A nanobody against a putative DNA replication protein from Streptococcus

A site that mixes exposed backbone with hydrophobic and charged side chains poses a chemical problem: a binder must cover the nonpolar groups while replacing the hydrogen bonds that polar groups made with water. The target here, a putative DNA replication protein from Streptococcus, presented such a site.

Target sequence: MGNRRMMSKTVTQTQRFLTLPLEAQAFYFHMLQNTDDDGVCEAYMILRLTGLTEDILDILEEAELVKQLNDELVYHITDFHEQNYIDMRRYNESKYVGLLYEYDILTTKEYHDLS

Starting nanobody: QVQLQESGGGLVQAGGSLRLSCAASGGVSSIDQMAWFRQAPGKAREFAAGIEVGDGSTDYEDSVKGRFTISRDNAKNTMYLQMNSLKPEDTAVYYCAAATFRYDSGGDIVGMRFYWGKGTQVTVSS

Folding the sequences together gives this model.
Amino acid sequence: MGNRRMMSKTVTQTQRFLTLPLEAQAFYFHMLQNTDDDGVCEAYMILRLTGLTEDILDILEEAELVKQLNDELVYHITDFHEQNYIDMRRYNESKYVGLLYEYDILTTKEYHDLS
Amino acid sequence: QVQLQESGGGLVQAGGSLRLSCAASGGVSSIDQMAWFRQAPGKAREFAAGIEVGDGSTDYEDSVKGRFTISRDNAKNTMYLQMNSLKPEDTAVYYCAAATFRYDSGGDIVGMRFYWGKGTQVTVSS
Repeated sequence: MGNRRMMSKTVTQTQRFLTLPLEAQAFYFHMLQNTDDDGVCEAYMILRLTGLTEDILDILEEAELVKQLNDELVYHITDFHEQNYIDMRRYNESKYVGLLYEYDILTTKEYHDLS
Repeated sequence: QVQLQESGGGLVQAGGSLRLSCAASGGVSSIDQMAWFRQAPGKAREFAAGIEVGDGSTDYEDSVKGRFTISRDNAKNTMYLQMNSLKPEDTAVYYCAAATFRYDSGGDIVGMRFYWGKGTQVTVSS
């Protein structure tokens, strides 16, 4: 997991984001800081550490800020690559890469399905 | 929406050579970096060689330096990996990758997208 992630005003200064409950906004920031290089976050431990409940994740998913990848609370941050860059020389592939293909998030599959 | 198609993989004897190709199409004017990654059996996908589209600068993983050469033909939008002095340890699926960067008004990189090919198998027999 990277040590730092960027947040873009194109996400955080939208009505979509700013109208969320403050706890959901804060949880999004925690999720973003706990992503692998493909934008995948294991949200369970963040919930335990923050004391928030799974309904926060439902709020974020309804807002299309995250997408649930499995029933173990593994999520993709929808706009991760619009907010962050990874130099290819330092890129570490997600252990959830198979799920990223399954949900058409990786570029090759996304490209073929856009027609 | 960049498409990437690898070719040129196959079976080769140790000490031999192969040349991989990766043809890019769709959105190619926005590509900022291209690279080859490889995945040996039971291992994670790892960077092997990369090229910056703008200035042509290259970089290599230490284990392939001096043996592999990455290049790009801008007119064909095709990247190549010349692999010489191949070793059994080079056996892997080789993936072409491309990155597009998003810039802010100050010219700083603020986002990116990766595009991946399906991979091509390279097998080096001893």

Residues are numbered sequentially along each chain, without an antibody numbering scheme. At the start, the binder's V110 and M112, in CDR3, paired with the target backbone around H81 and N84. Binder residues including A35, F37, F47 and F114 surrounded target M88, while the binder's R45, D59 and R102 formed salt bridges with target E93, R89 and E82, respectively. All structures and outcomes came from computational prediction, and none was measured.

1. M112I, in CDR3, underperformed the starting design in silico. The methionine had lain against target Y85 and I86 while its backbone bonded to H81 and N84. The mutant could not be placed reliably, so its contacts were unknown. Isoleucine branches close to the main chain and may have disturbed that pairing. The starting design remained the running best.

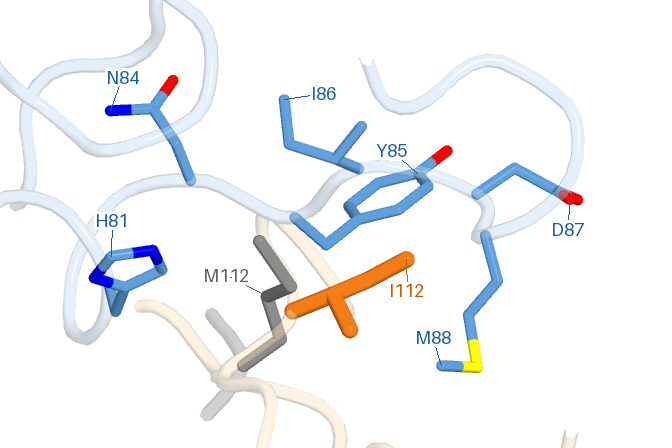
M112I laid onto the earlier pose near target H81, N84, Y85 and I86, with the old side chain gray, the new one orange and the target's residues blue. In every panel, a dashed line is a polar contact in that particular model; the text counts only contacts that most of the models share.

2. The CDR3 mutant A99V+V110I+R113D was predicted to bind worse and was dropped. A99 had touched target M88, V110 had paired with the backbone of target N84, and R113 had lacked a steady partner. No dependable pose emerged. Added bulk or the charge reversal could have been responsible.

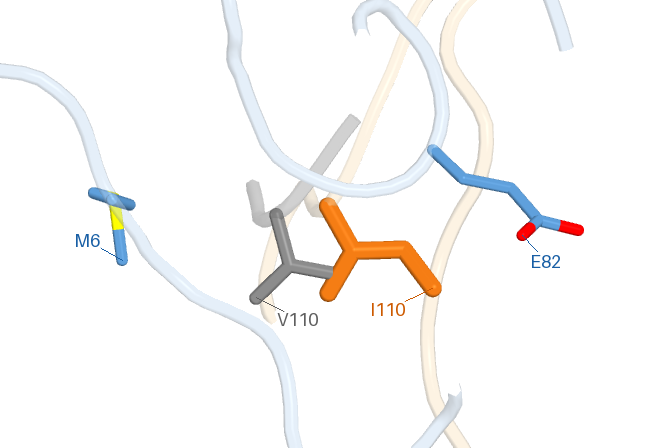
V110I with target M6 and E82.

3. With G111H, also in CDR3, predicted binding was reduced, and glycine stayed. It had only grazed the target stretch from H81 to Y85, and the mutant's placement was uncertain. Lying between two backbone-pairing residues, this position may need glycine's small size or flexibility.

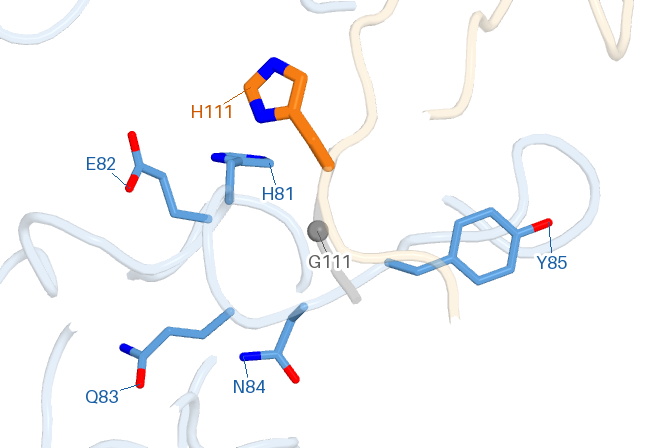
G111H beside target residues H81 through Y85.

4. Y115L, at the end of CDR3, left predicted binding essentially unchanged and was not kept. Neither side chain touched the target consistently. Elsewhere, the binder's M112 gained a backbone hydrogen bond to target H81 and R113 settled against the same histidine, while A99 lost contact with target M88. These shifts may have offset one another.

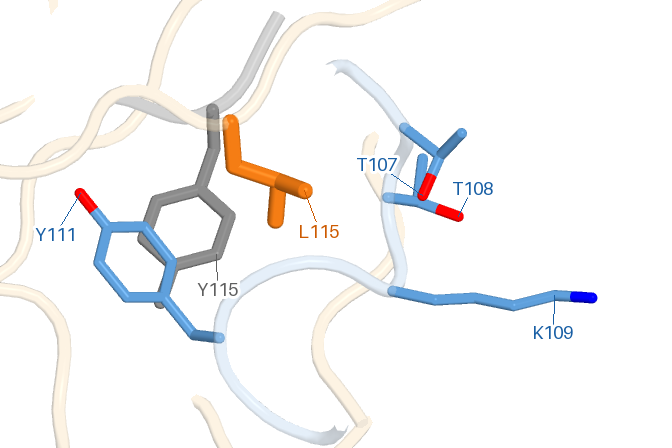
Y115L with target T107, T108, K109 and Y111.

5. Y115N came out behind in the prediction, so tyrosine was retained. The contacts offered no explanation, since the tyrosine had no steady partner and the mutant had no reliable pose. Because leucine was tolerated, a sizeable nonpolar group here may help support the binder's own loop.

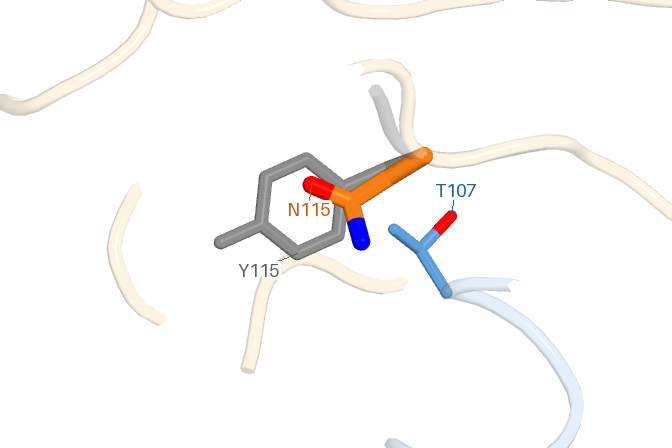
Y115N laid onto the earlier pose near target T107.

6. For R102M+R113K+F114Y, all in CDR3, the modelled interaction got weaker, and the mutant was discarded. Its binding geometry was unresolved. Methionine could not keep R102's salt bridge with target E82, and tyrosine added a hydroxyl to a ring that had rested against target M88 and Y91. Neither effect could be separated from the other or from the milder R113K.

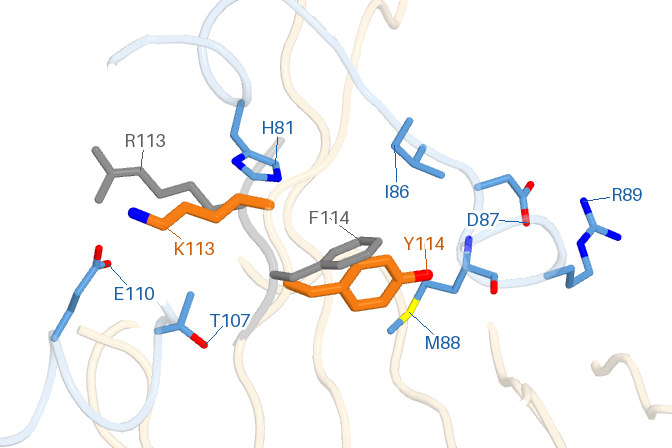
F114Y and R113K laid onto the earlier pose near target H81, I86, M88 and R89.

7. Q33R, in CDR1, came out about level in the prediction and was not adopted. Glutamine had touched target M88, but the mutant bound in a different pose. Its arginine hydrogen-bonded to the backbone of target R48 and L49 and lay against T50 and G51, close to R48's positive charge. The similar outcome therefore did not show that arginine suited the original interface.

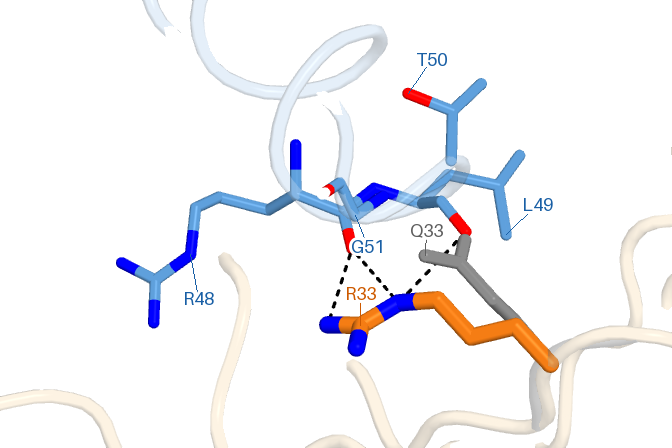
Q33R with the old binder laid onto the new pose, beside target R48, L49, T50 and G51.

8. Q33E+F101K+R102F outperformed the starting design in silico and became the running best. In CDR1, E33 kept the contact with target M88 and added a salt bridge to R89. In CDR3, position 101 went from having no steady partner to brushing target Y85, and F102 still lay against target E82 without the former salt bridge or backbone-directed hydrogen bond. The binder's M112 and R113 gained contacts with target H81, while M112 lost its packing against I86. The new charge pair plausibly helped, although no edit was tested alone.

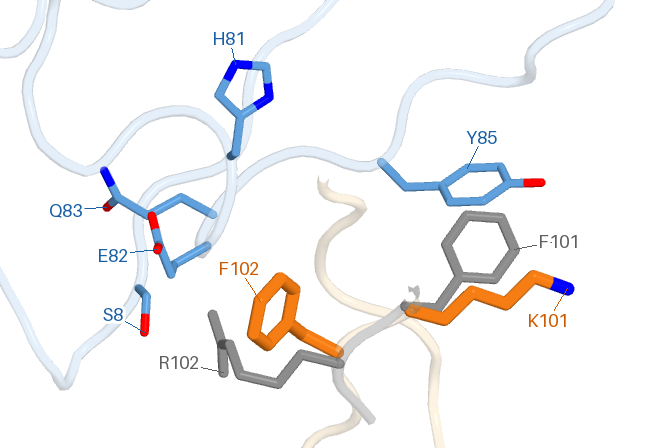
R102F and F101K with target H81, E82, Q83 and Y85.

9. G50S+I109V+G111K was predicted to bind far worse and was set aside. G50, in CDR2, had skimmed target R89. In CDR3, I109 had rested on target Y85, and G111 had lightly touched the target around E82 and N84. The mutant could not be positioned with confidence. Crowding at either former glycine, or poorer coverage of Y85, may have contributed.

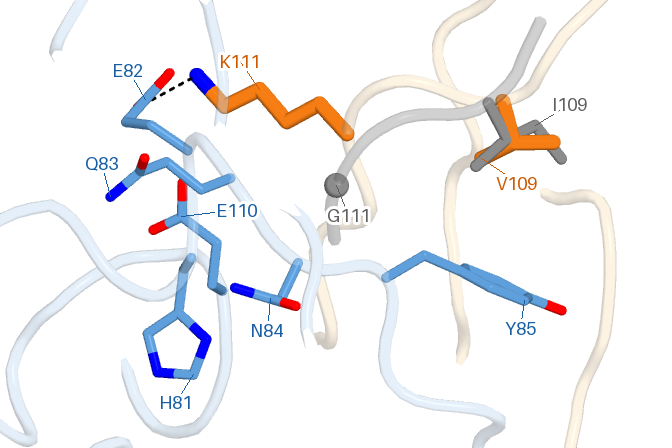
G111K and I109V beside target residues H81 through Y85.

10. With M112S, in CDR3, predicted binding was greatly improved, making this mutant the running best. Serine preserved the backbone bonds to target H81 and N84 and the contact with Y85. Its hydroxyl also formed a hydrogen bond to the backbone of target I86. This single edit suggested that a short polar side chain suited the exposed backbone better than a long nonpolar one.

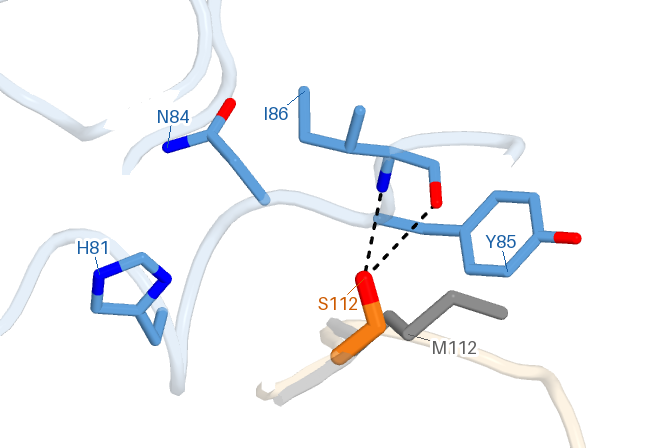
M112S with target H81, N84, Y85 and I86.

11. D32N+K101F came out ahead in the prediction, and both edits were carried forward. Position 32, in CDR1, had no steady target contact before or after. K101 had by now settled against target Y85, as did the restored phenylalanine. The binder's V110 gained a backbone bond with Y85, while E33 lost contact with target M88. An aromatic ring may suit Y85 better than lysine did, but an indirect effect of D32N could not be excluded.

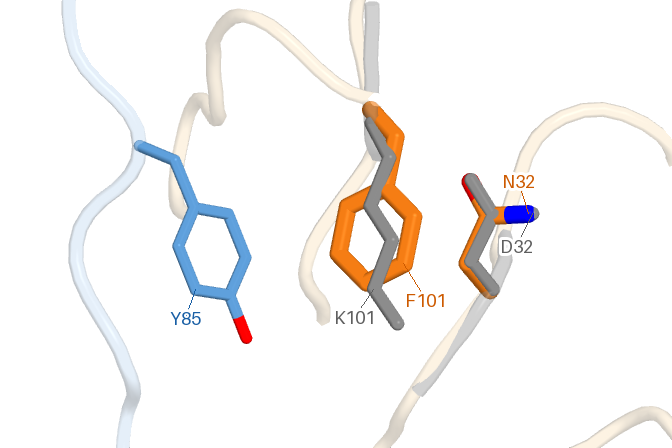
K101F and D32N with target Y85.

12. The modelled interaction got much weaker with A35L, in CDR1, so alanine stayed. Both side chains touched target M88. In the mutant, the binder's A97 and W116 also packed against M88, and K118 reached target E110. However, framework F37 lost target Y91, and framework R45 lost its packing and backbone hydrogen bond with target E93. The larger residue probably shifted the binder at the expense of more useful contacts.

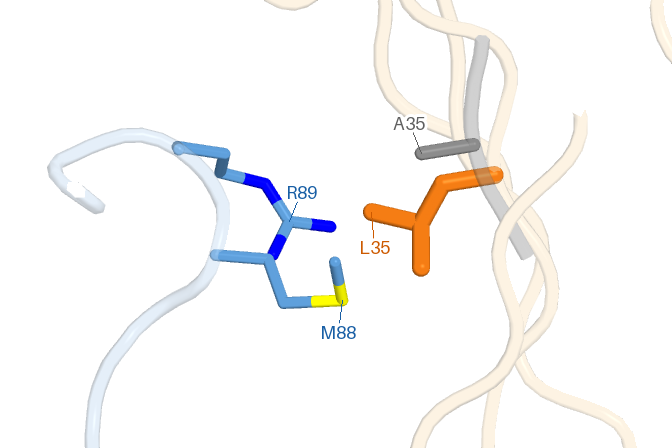
A35L with target M88 and R89.

13. S112M+R113D, in CDR3, underperformed by a wide margin in silico and was not kept. Methionine replaced serine's hydrogen bond to target I86 with packing, while aspartate touched target H81 as arginine had. The binder's V110 lost its backbone bond with target Y85, and A99 lost target M88. Losing serine was a likely cause, given mutant 10, though the charge reversal may have added to it.

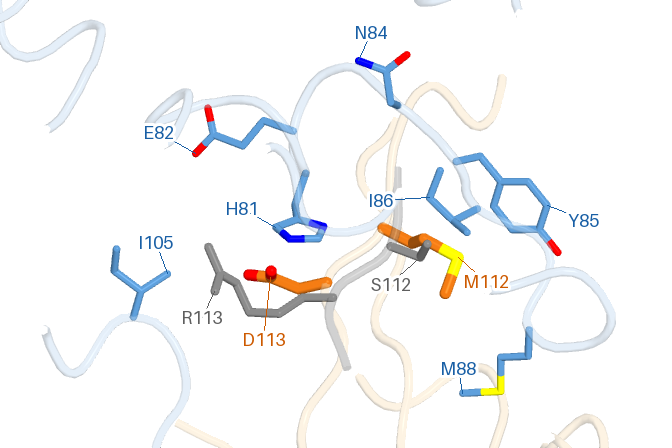
S112M and R113D with target H81, N84, Y85 and I86.

14. For the CDR3 mutant A97W+S112V+F114G, predicted binding was sharply reduced, and the running best stood. No trustworthy pose was found. Tryptophan added bulk where A97 had just reached target M88, valine lacked the hydroxyl that had bonded to target I86, and glycine removed a ring covering target I86, M88 and Y91. Any of these could have been costly.

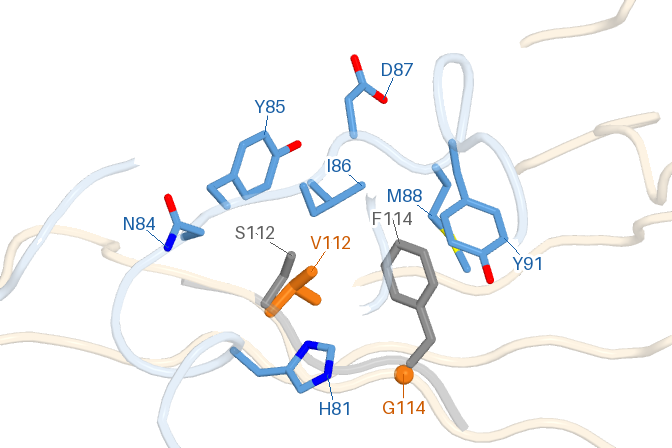
S112V and F114G laid onto the earlier pose near target Y85, I86, M88 and Y91.

15. T100V+F102I+S112M, again in CDR3, came out far behind in the prediction and was dropped. Position 100 had no steady partner in either form. Isoleucine only grazed target H81 and E82, which F102 had packed against. As in mutant 13, the return of methionine coincided with the loss of hydrogen bonds to the target backbone at Y85 and I86. This again pointed to serine, although looser packing at 102 may also have mattered.

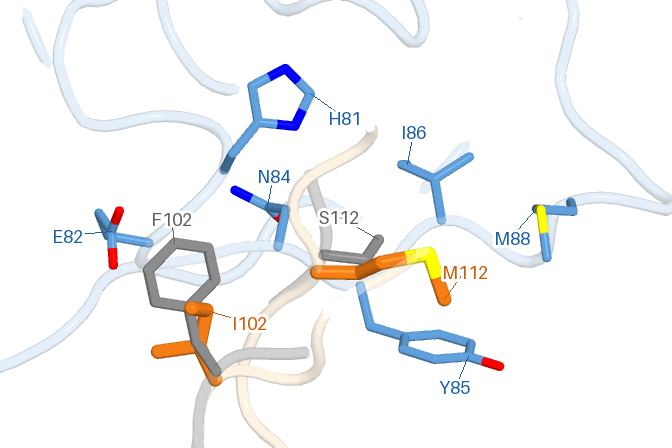
S112M and F102I with target H81, E82, Y85 and I86.

The overall best was mutant 11, which differed from the start by D32N+Q33E+R102F+M112S and was predicted to bind far better.

Final sequence: QVQLQESGGGLVQAGGSLRLSCAASGGVSSINEMAWFRQAPGKAREFAAGIEVGDGSTDYEDSVKGRFTISRDNAKNTMYLQMNSLKPEDTAVYYCAAATFFYDSGGDIVGSRFYWGKGTQVTVSS

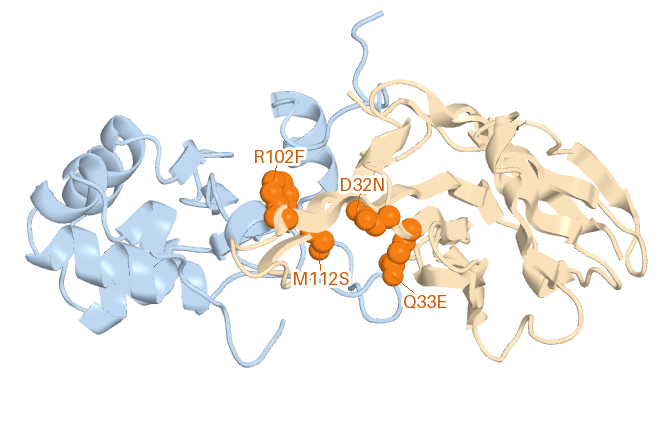
The final complex, with the target pale blue, the binder pale orange and the side chains that differ from the start as orange spheres.

Against this target, the predictions favored a CDR3 whose backbone at positions 110 and 112 paired with target H81, N84 and Y85. The clearest side-chain preference was for serine at 112, with its hydroxyl reaching the backbone of target I86. The favored design enclosed target M88 with small binder residues at 35 and 99 and aromatic rings at 37, 47 and 114, while its F37, F114 and W116 covered target Y91 and its R45 paired with target E93. It also placed glutamate at 33 opposite target R89, phenylalanine at 101 against target Y85, and phenylalanine at 102 against target H81 and E82, although these choices were supported only by combined edits.

The predictions disfavored leucine's bulk at binder position 35, large replacements for G111, nonpolar side chains at 112 and asparagine at 115. Mutants that altered F114 or put aspartate at 113 also fared worse in silico, but always alongside other edits.